# Designing a minibinder for UPF0237 protein CLMAG_52850

The target is the bacterial UPF0237 protein CLMAG_52850.

Target sequence: MKSFVTVLGNDKVGIIHEVTSVLSKNNVNILDINQTLLEGYFTMVMLVDLSKMEIDFTELKDKLESKANEIEVSIKIQRADIFNSMYKI

Starting binder: MRKEILKQMSKLLRMAKKHPGISEETAKIAEKYLEELEKMEEEEEEDGEDEDDEEDLFFEIFIFFHLLMKKYGPEFEKFFLKMLKLFAKLQ

Predicted starting complex, target first:
């Protein structure tokens, strides 16, 4: 099962570290990362593989939302299947 | 302000749908989001119970434009940057 993790917010030190730490601690593999910075606005879209994760989807979503509040960015996780025709992993 | 953002998102989706380089499957995804935005605009007269659903839709549309840029290249970079600026206004 694949999902997109999208991070948006004002750029600050440690955003990538904080988000990827949540993923790695829960055995979520990152298949692709695309990061863009536009006029100080941080954006990152990750394609992740949830097939081996040790928690359920709702629990991962809650952990990402908690992290988003902690570092003051927006994080959403959304299933990737509607976009299968637009990506190759 | 929200109504103007919805109109600009719809405009970007219509421009992407009509772009000669995209596949029929990709154009169908754009049409789906156009229909969802139109439905949301019609329901705006009611109370704001669906604010979380609106944000989820906007993030889906953002992913769509990100993937357009990645798959079809720089022709869609301007579309993606415009969508990103719209999202920045929502913050």
């Amino acid at each position: 099962m694949k999902s997109f993790v999208t991070v948006l917010g004002n750029d600050k030190v440690g955003i990538i570290h904080e988000v990827t730490s949540v993923l790695s601690k829960n055995n979520v593999n990152i298949l692709d990362i695309n990061q863009t910075l536009l006029e100080g606005y941080f954006t990152m879209v990750m394609l992740v593989d949830l097939s081996k994760m040790e928690i359920d989807f709702t629990e991962l979503k809650d952990k990402l939302e908690s992290k988003a509040n902690e570092i003051e960015v927006s994080i959403k996780i959304q299933r990737a299947d509607i976009f299968n025709s637009m990506y190759k992993i | 302000m929200r109504k103007e953002i919805l109109k600009q998102m719809s405009k970007l989706l219509r421009m992407a749908k009509k772009h000669p380089g995209i596949s029929e499957e990709t154009a169908k995804i754009a049409e789906k989001y156009l229909e969802e935005l139109e439905k949301m605009e019609e329901e705006e007269e009611e109370d704001g119970e669906d604010e979380d659903d609106e944000e989820d839709l906007f993030f889906e549309i953002f992913i769509f434009f990100h993937l357009l840029m990645k798959k079809y290249g720089p022709e869609f970079e301007k579309f993606f940057l415009k969508m990103l600026k719209l999202f920045a206004k929502l913050q």

All structures and outcomes here are computed predictions, not measurements.

## Helices 3 and 4

Q: Round 1 tries Asp56Glu + Lys85Asn. In binder helix 3, Asp56 forms a salt bridge with target Lys76 and a backbone hydrogen bond to Gln78. In helix 4, Lys85 rests on target Leu38. What happens?

A: The prediction holds level, so the starting design remains the incumbent, the best so far. Glu56 keeps only the hydrogen bond and Asn85 just grazes Leu38, suggesting that neither weakened contact is decisive.

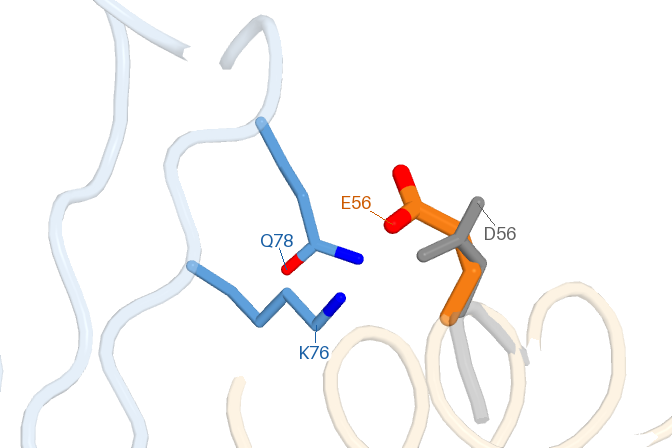
Asp56Glu beside target Lys76 and Gln78, with the old side chain gray, the new one orange and target residues blue. Dashes in these pictures mark polar contacts in a single prediction; a bond that most other predictions lack is treated as absent in the text.

Q: What about Lys71Leu + Ala88Thr? Lys71, in helix 3, touches target Met86 and hydrogen-bonds to the Ser85 backbone. Ala88, in helix 4, meets target Tyr41.

A: No predicted change, and neither is kept. Leu71 trades the hydrogen bond for contact with target Tyr87, perhaps an even exchange, while Thr88 stays on Tyr41.

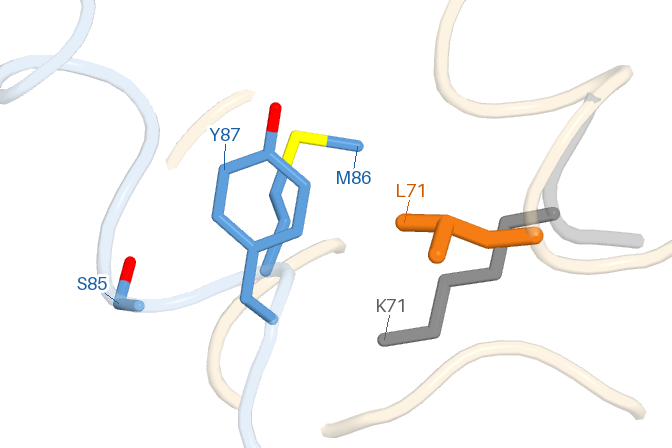
Lys71Leu with target Ser85, Met86 and Tyr87.

Q: How does Phe64Tyr + Leu84Ile fare? Phe64, in helix 3, lies against target Phe83 and Met86, and Leu84, in helix 4, against target Leu38 and Thr43.

A: A predicted gain, and both enter the incumbent. Each keeps its partners, and Ile84 also reaches target Thr36. Its branched shape may fit these strands better, but the credit belongs to the pair.

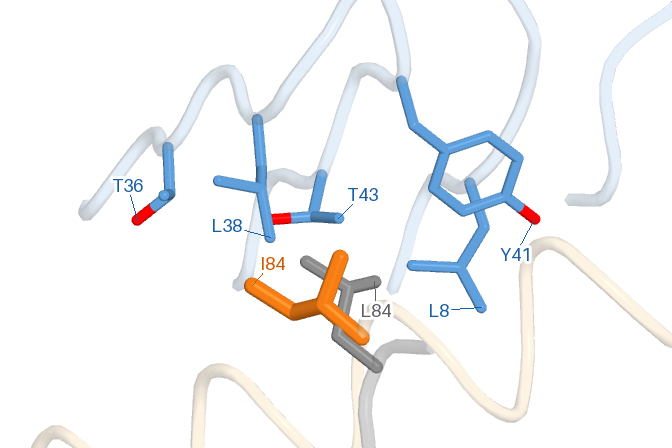
Leu84Ile among target Leu8, Thr36, Leu38, Tyr41 and Thr43.

## Around the target's C-terminal end

Q: Next comes Glu25Arg + Tyr64Asn. Glu25, in helix 2, touches target Ser85, while Tyr64 covers target Phe83 and Met86. What follows?

A: The predicted loss is large. Both newcomers hydrogen-bond to the target backbone, but Arg25 sits near the like charge of target Lys88, and Asn64 puts a small polar group against hydrophobic side chains. Either could be responsible.

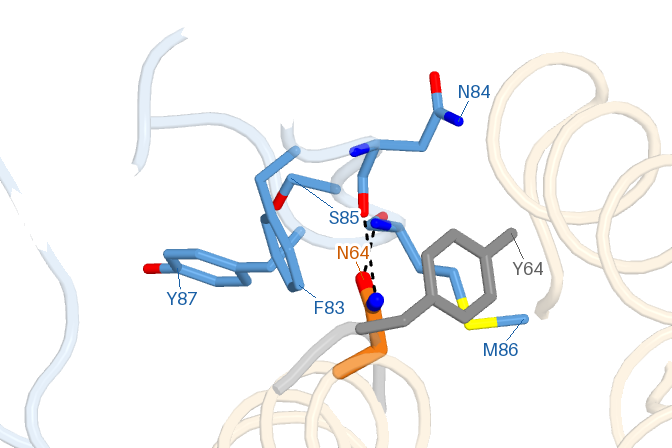
Tyr64Asn beside target residues Phe83 through Tyr87.

Q: What does Glu55Met + Glu60Leu do in helix 3? Glu55 makes a salt bridge with target Lys76, and Glu60 only brushes target Gln78 and Phe83.

A: It brings a predicted loss. Met55 finds no stable partner, Leu60 settles against Gln78 and Phe83, and the binder shifts, losing helix 2 contacts with target Ser85 and Met86. That displacement may outweigh the new packing.

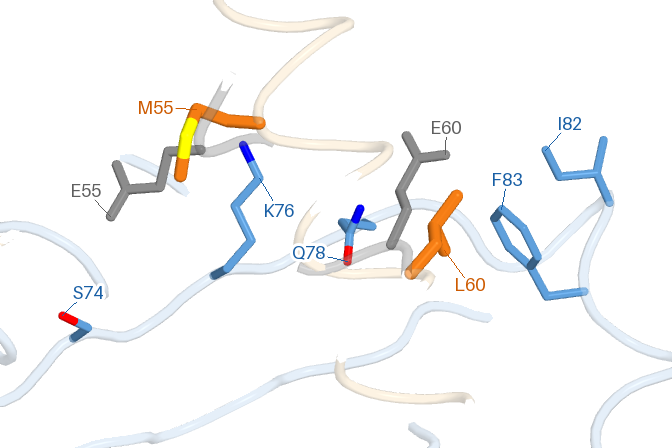
Glu60Leu and Glu55Met near target Lys76, Gln78 and Phe83.

Q: And Glu60Ser + Phe80His? Glu60 skims target Gln78 and Phe83, as Phe80 in helix 4 does target Thr36 and Thr43.

A: The result is a predicted tie, leaving the incumbent in place. Ser60 hydrogen-bonds to Gln78 and His80 remains at the fringe of Thr36. Both positions seem peripheral enough to accept these polar residues.

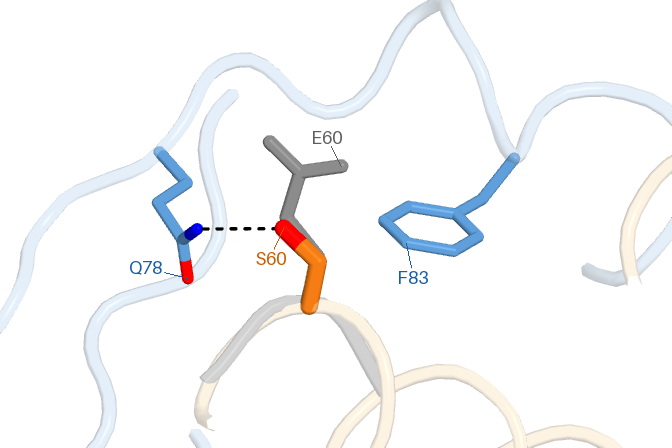
Glu60Ser with target Gln78 and Phe83.

Q: Does Glu25Thr matter, given Glu25's contact with target Ser85?

A: The prediction is essentially unchanged, and Glu25 stays. The shorter threonine hardly reaches Ser85, so that contact probably contributes little.

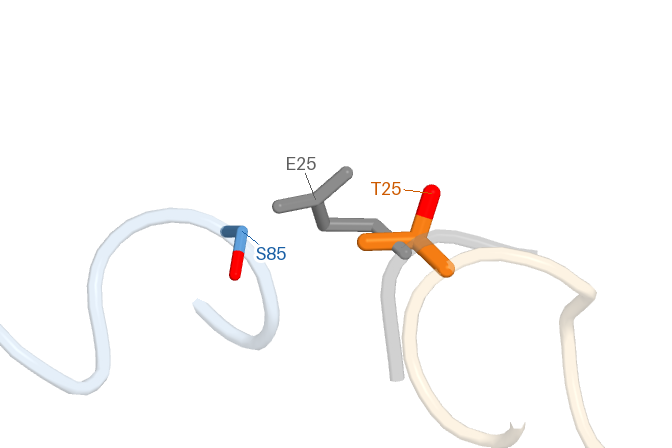
Glu25Thr near target Ser85.

Q: Ile29, in helix 2, leans on target Met86. What comes of Ile29Leu?

A: Neither a predicted gain nor a loss, so Ile29 stays. Leucine still meets Met86, although neighboring contacts rearrange. Either hydrophobic shape appears to serve.

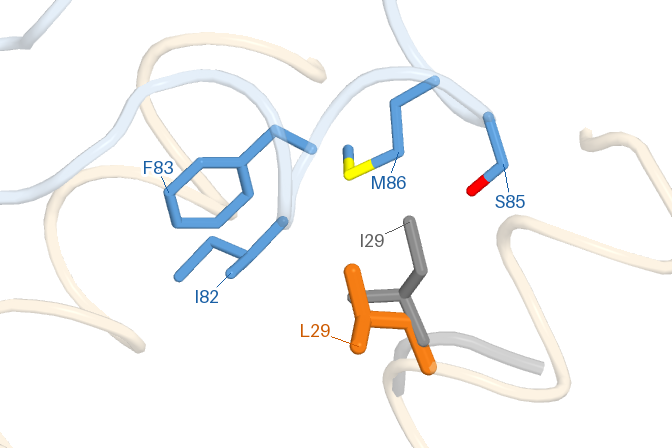
Ile29Leu with target Ile82, Phe83, Ser85 and Met86.

Q: What happens with Glu60Leu alone, replacing the glutamate that brushes target Gln78 and Phe83?

A: A predicted loss results. Leu60 presses against both residues, and the binder again shifts and loses helix 2 contacts with target Ser85 and Met86. Leu60 could therefore explain round 5 by itself. Since serine was tolerated, the likely trouble is hydrophobic bulk rather than the missing charge.

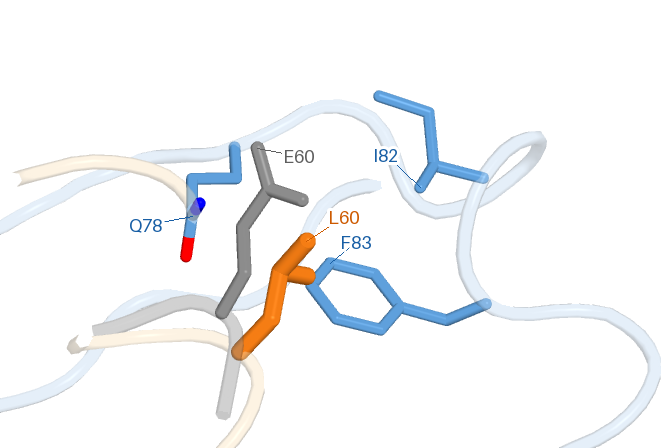
Glu60Leu with target Gln78, Ile82 and Phe83.

## Facing the target's strands

Q: Round 10 tries Glu55Met + Phe62Leu in helix 3. Glu55 pairs with target Lys76, and Phe62 spans target Thr6, Leu8, Thr43 and Val45. How does it go?

A: This is a predicted gain, and both are carried forward. Met55 lies along Lys76 without a salt bridge, Leu62 touches only Leu8, and binder Ile84 now reaches Leu8 too. A smaller residue at 62 may let the helices settle, though neither substitution is tested alone.

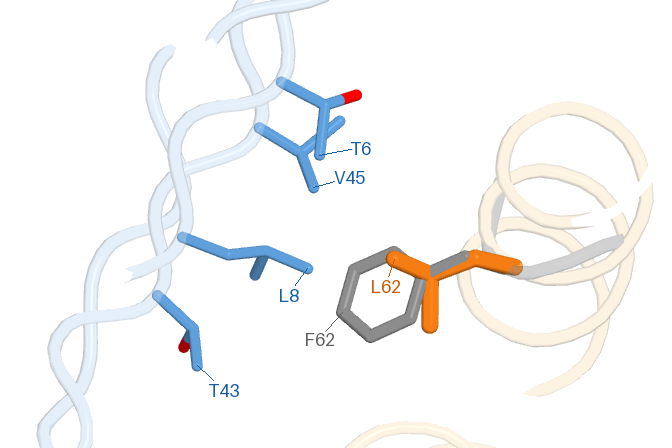
Phe62Leu with target Thr6, Leu8, Thr43 and Val45.

Q: What of Glu25Ile + Phe59Leu? Glu25 now just grazes target Ser85, while Phe59, in helix 3, sits across target Thr6, Leu8 and Lys76.

A: The pair suffers a large predicted loss. Ile25 contacts Ser85, but Leu59 gives up Thr6, and binder Ile84 loses Leu8. As position 25 tolerated threonine, the missing ring is the likelier cause.

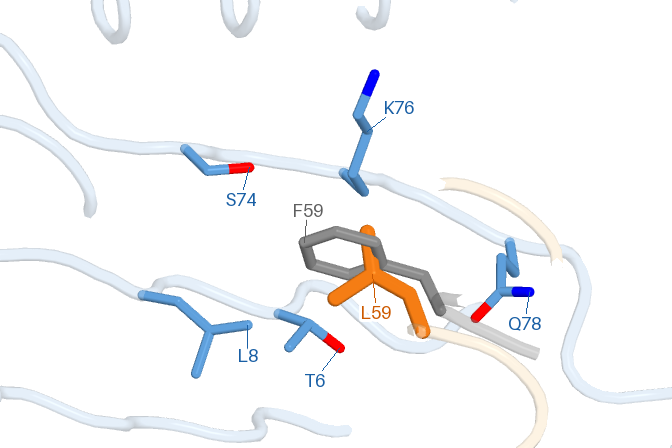
Phe59Leu with target Thr6, Leu8 and Lys76.

Q: How about Phe59Asn + Tyr64Met? Phe59 covers target Thr6, Leu8 and Lys76, and Tyr64 now rests only on target Met86.

A: Here the prediction shows a large loss. Met64 retains Met86. Asn59 hydrogen-bonds to Thr6 and touches Lys76, but abandons Leu8. A polar bond is probably poor compensation for that hydrophobic cover, though Met64 may share the blame.

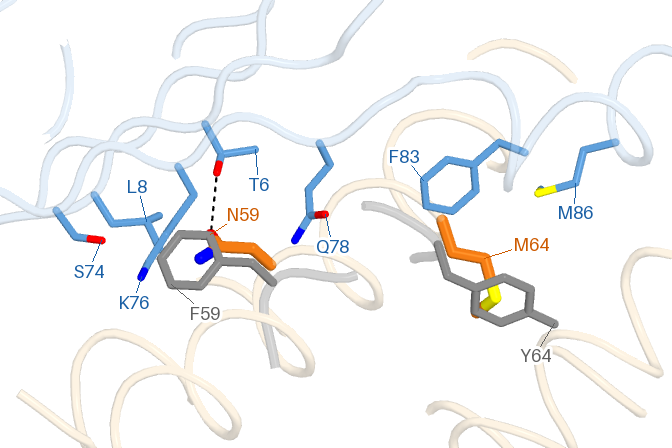
Phe59Asn and Tyr64Met with target Thr6, Leu8, Lys76, Phe83 and Met86.

Q: Ala88 now scarcely reaches target Tyr41. What does Ala88Met do?

A: It yields a predicted gain and joins the incumbent. Met88 lies against Tyr41, and binder Tyr64 regains target Phe83. Methionine's long, flexible side chain plausibly spans a gap to the aromatic ring that alanine leaves open.

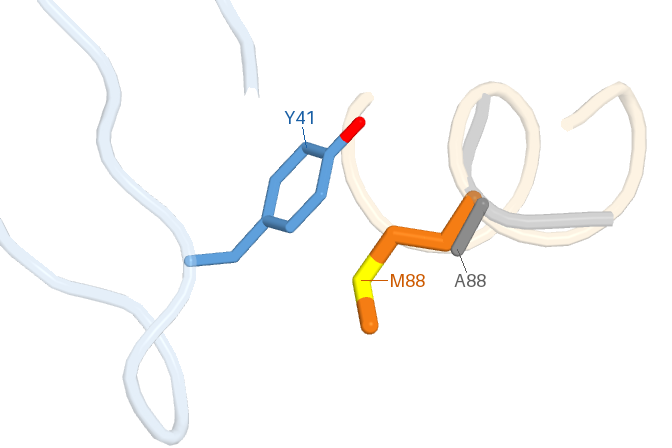
Ala88Met beside target Tyr41.

Q: What follows from Asp56Glu + Phe59Trp? Asp56 bonds to target Lys76 and Gln78, and Phe59 touches target Thr6, Leu8 and Lys76.

A: A large predicted loss. Glu56 keeps only the salt bridge. Trp59 preserves phenylalanine's contacts and adds target Ser74, but binder Tyr33 and Tyr64 lose target Phe83. Glu56 was tolerated in round 1, so the bigger ring is the main suspect, perhaps pushing helix 3 out of position.

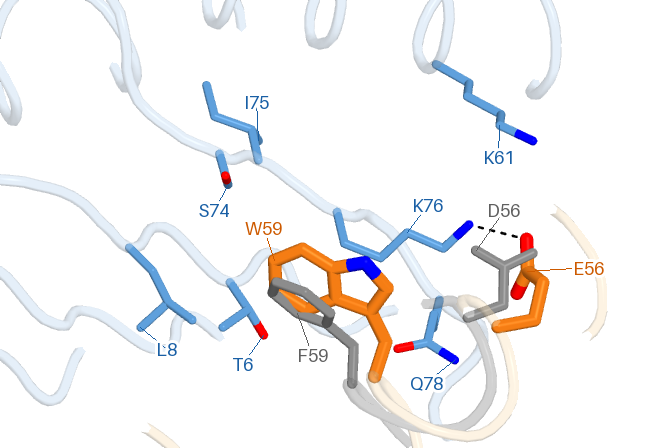
Phe59Trp and Asp56Glu with target Thr6, Leu8, Ser74, Lys76 and Gln78.

## The patch around target Phe4

Q: Leu67, in helix 3, nestles among target Phe4, Phe83, Met86 and Tyr87. How does Leu67Phe fare?

A: This single substitution gives a large predicted loss. Phe67 keeps the other three partners but loses Phe83, as does binder Tyr33. The site seems to suit leucine's shape better than a larger, flat ring.

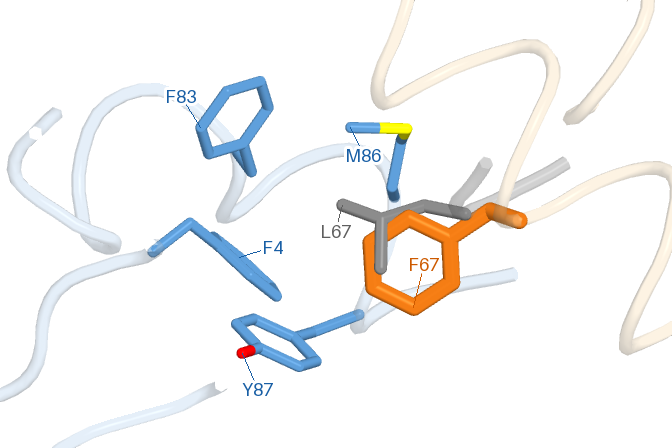
Leu67Phe among target Phe4, Phe83, Met86 and Tyr87.

Q: One helical turn away, Ile63 contacts target Phe4, Gln78 and Phe83. What about Ile63Val?

A: The prediction hardly moves, and Ile63 stays. Valine drops Gln78 but holds both aromatic rings, which are presumably the partners that matter.

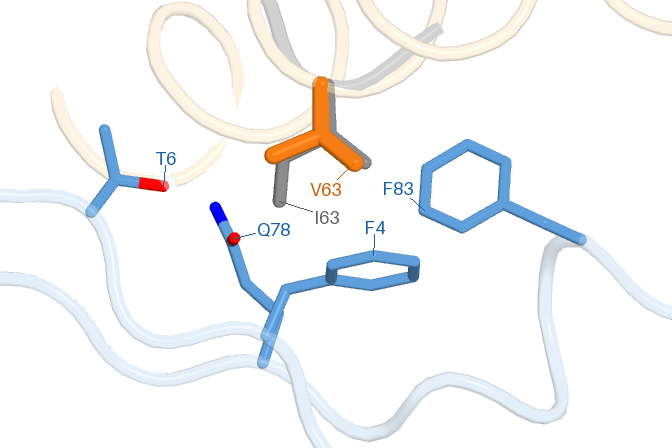
Ile63Val with target Phe4, Thr6, Gln78 and Phe83.

Q: What does His66Phe + Leu67Phe bring? His66, in helix 3, lies on target Asn34 and Val45, and Leu67 on target Phe4, Phe83, Met86 and Tyr87.

A: The outcome is a large predicted loss. Phe66 keeps histidine's partners, while Phe67 again misses Phe83. Leu67Phe was costly alone, so this shows only that Phe66 does not rescue it.

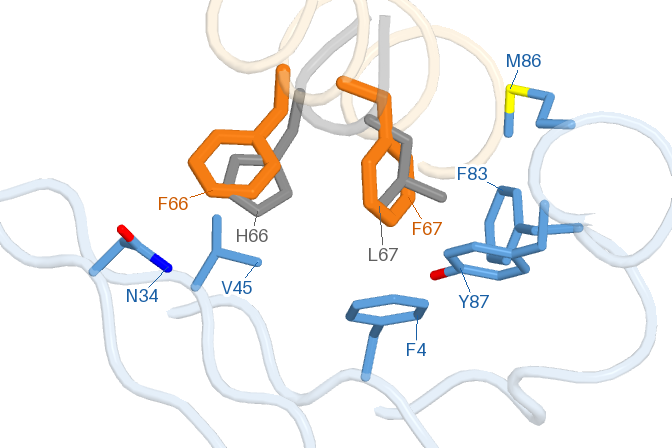
Leu67Phe and His66Phe with target Phe4, Asn34, Val45, Phe83, Met86 and Tyr87.

## What the target wants

The best design is the incumbent from round 13, carrying Glu55Met + Phe62Leu + Phe64Tyr + Leu84Ile + Ala88Met. It shows a large predicted gain over the start, with a confidently modelled interface.

Final binder: MRKEILKQMSKLLRMAKKHPGISEETAKIAEKYLEELEKMEEEEEEDGEDEDDEMDLFFEILIYFHLLMKKYGPEFEKFFLKMIKLFMKLQ

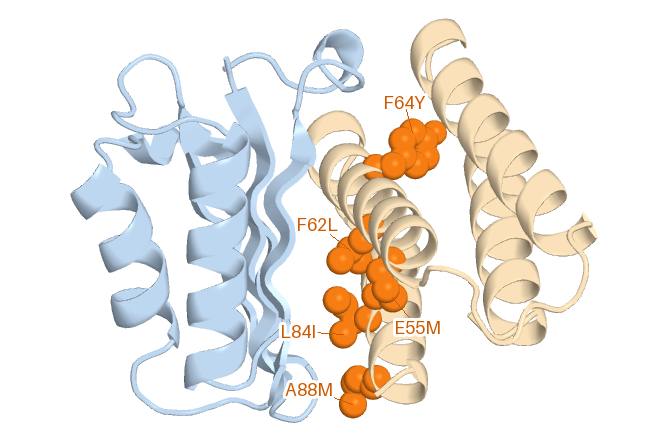
The final complex, with the target pale blue, the binder pale orange and side chains that differ from the start as orange spheres.

The predictions favor closely fitted hydrophobic side chains on binder helices 3 and 4. They favor leucine at 67, among target Phe4, Phe83, Met86 and Tyr87, and phenylalanine at 59, over target Thr6, Leu8 and Lys76, although position 59 was only changed in pairs. Methionine at 88 is preferred to alanine against target Tyr41.

Isoleucine or valine suits position 63, and isoleucine or leucine suits 29. Tyr64 with Ile84, and Met55 with Leu62, are supported as pairs. Near the edges, position 25 accepts glutamate or threonine and position 60 glutamate or serine, while the Glu55 salt bridge appears dispensable.

The predictions argue against leucine at 60 and phenylalanine at 67. Less directly, they discourage shrinking or enlarging Phe59, and combining arginine at 25 with asparagine at 64.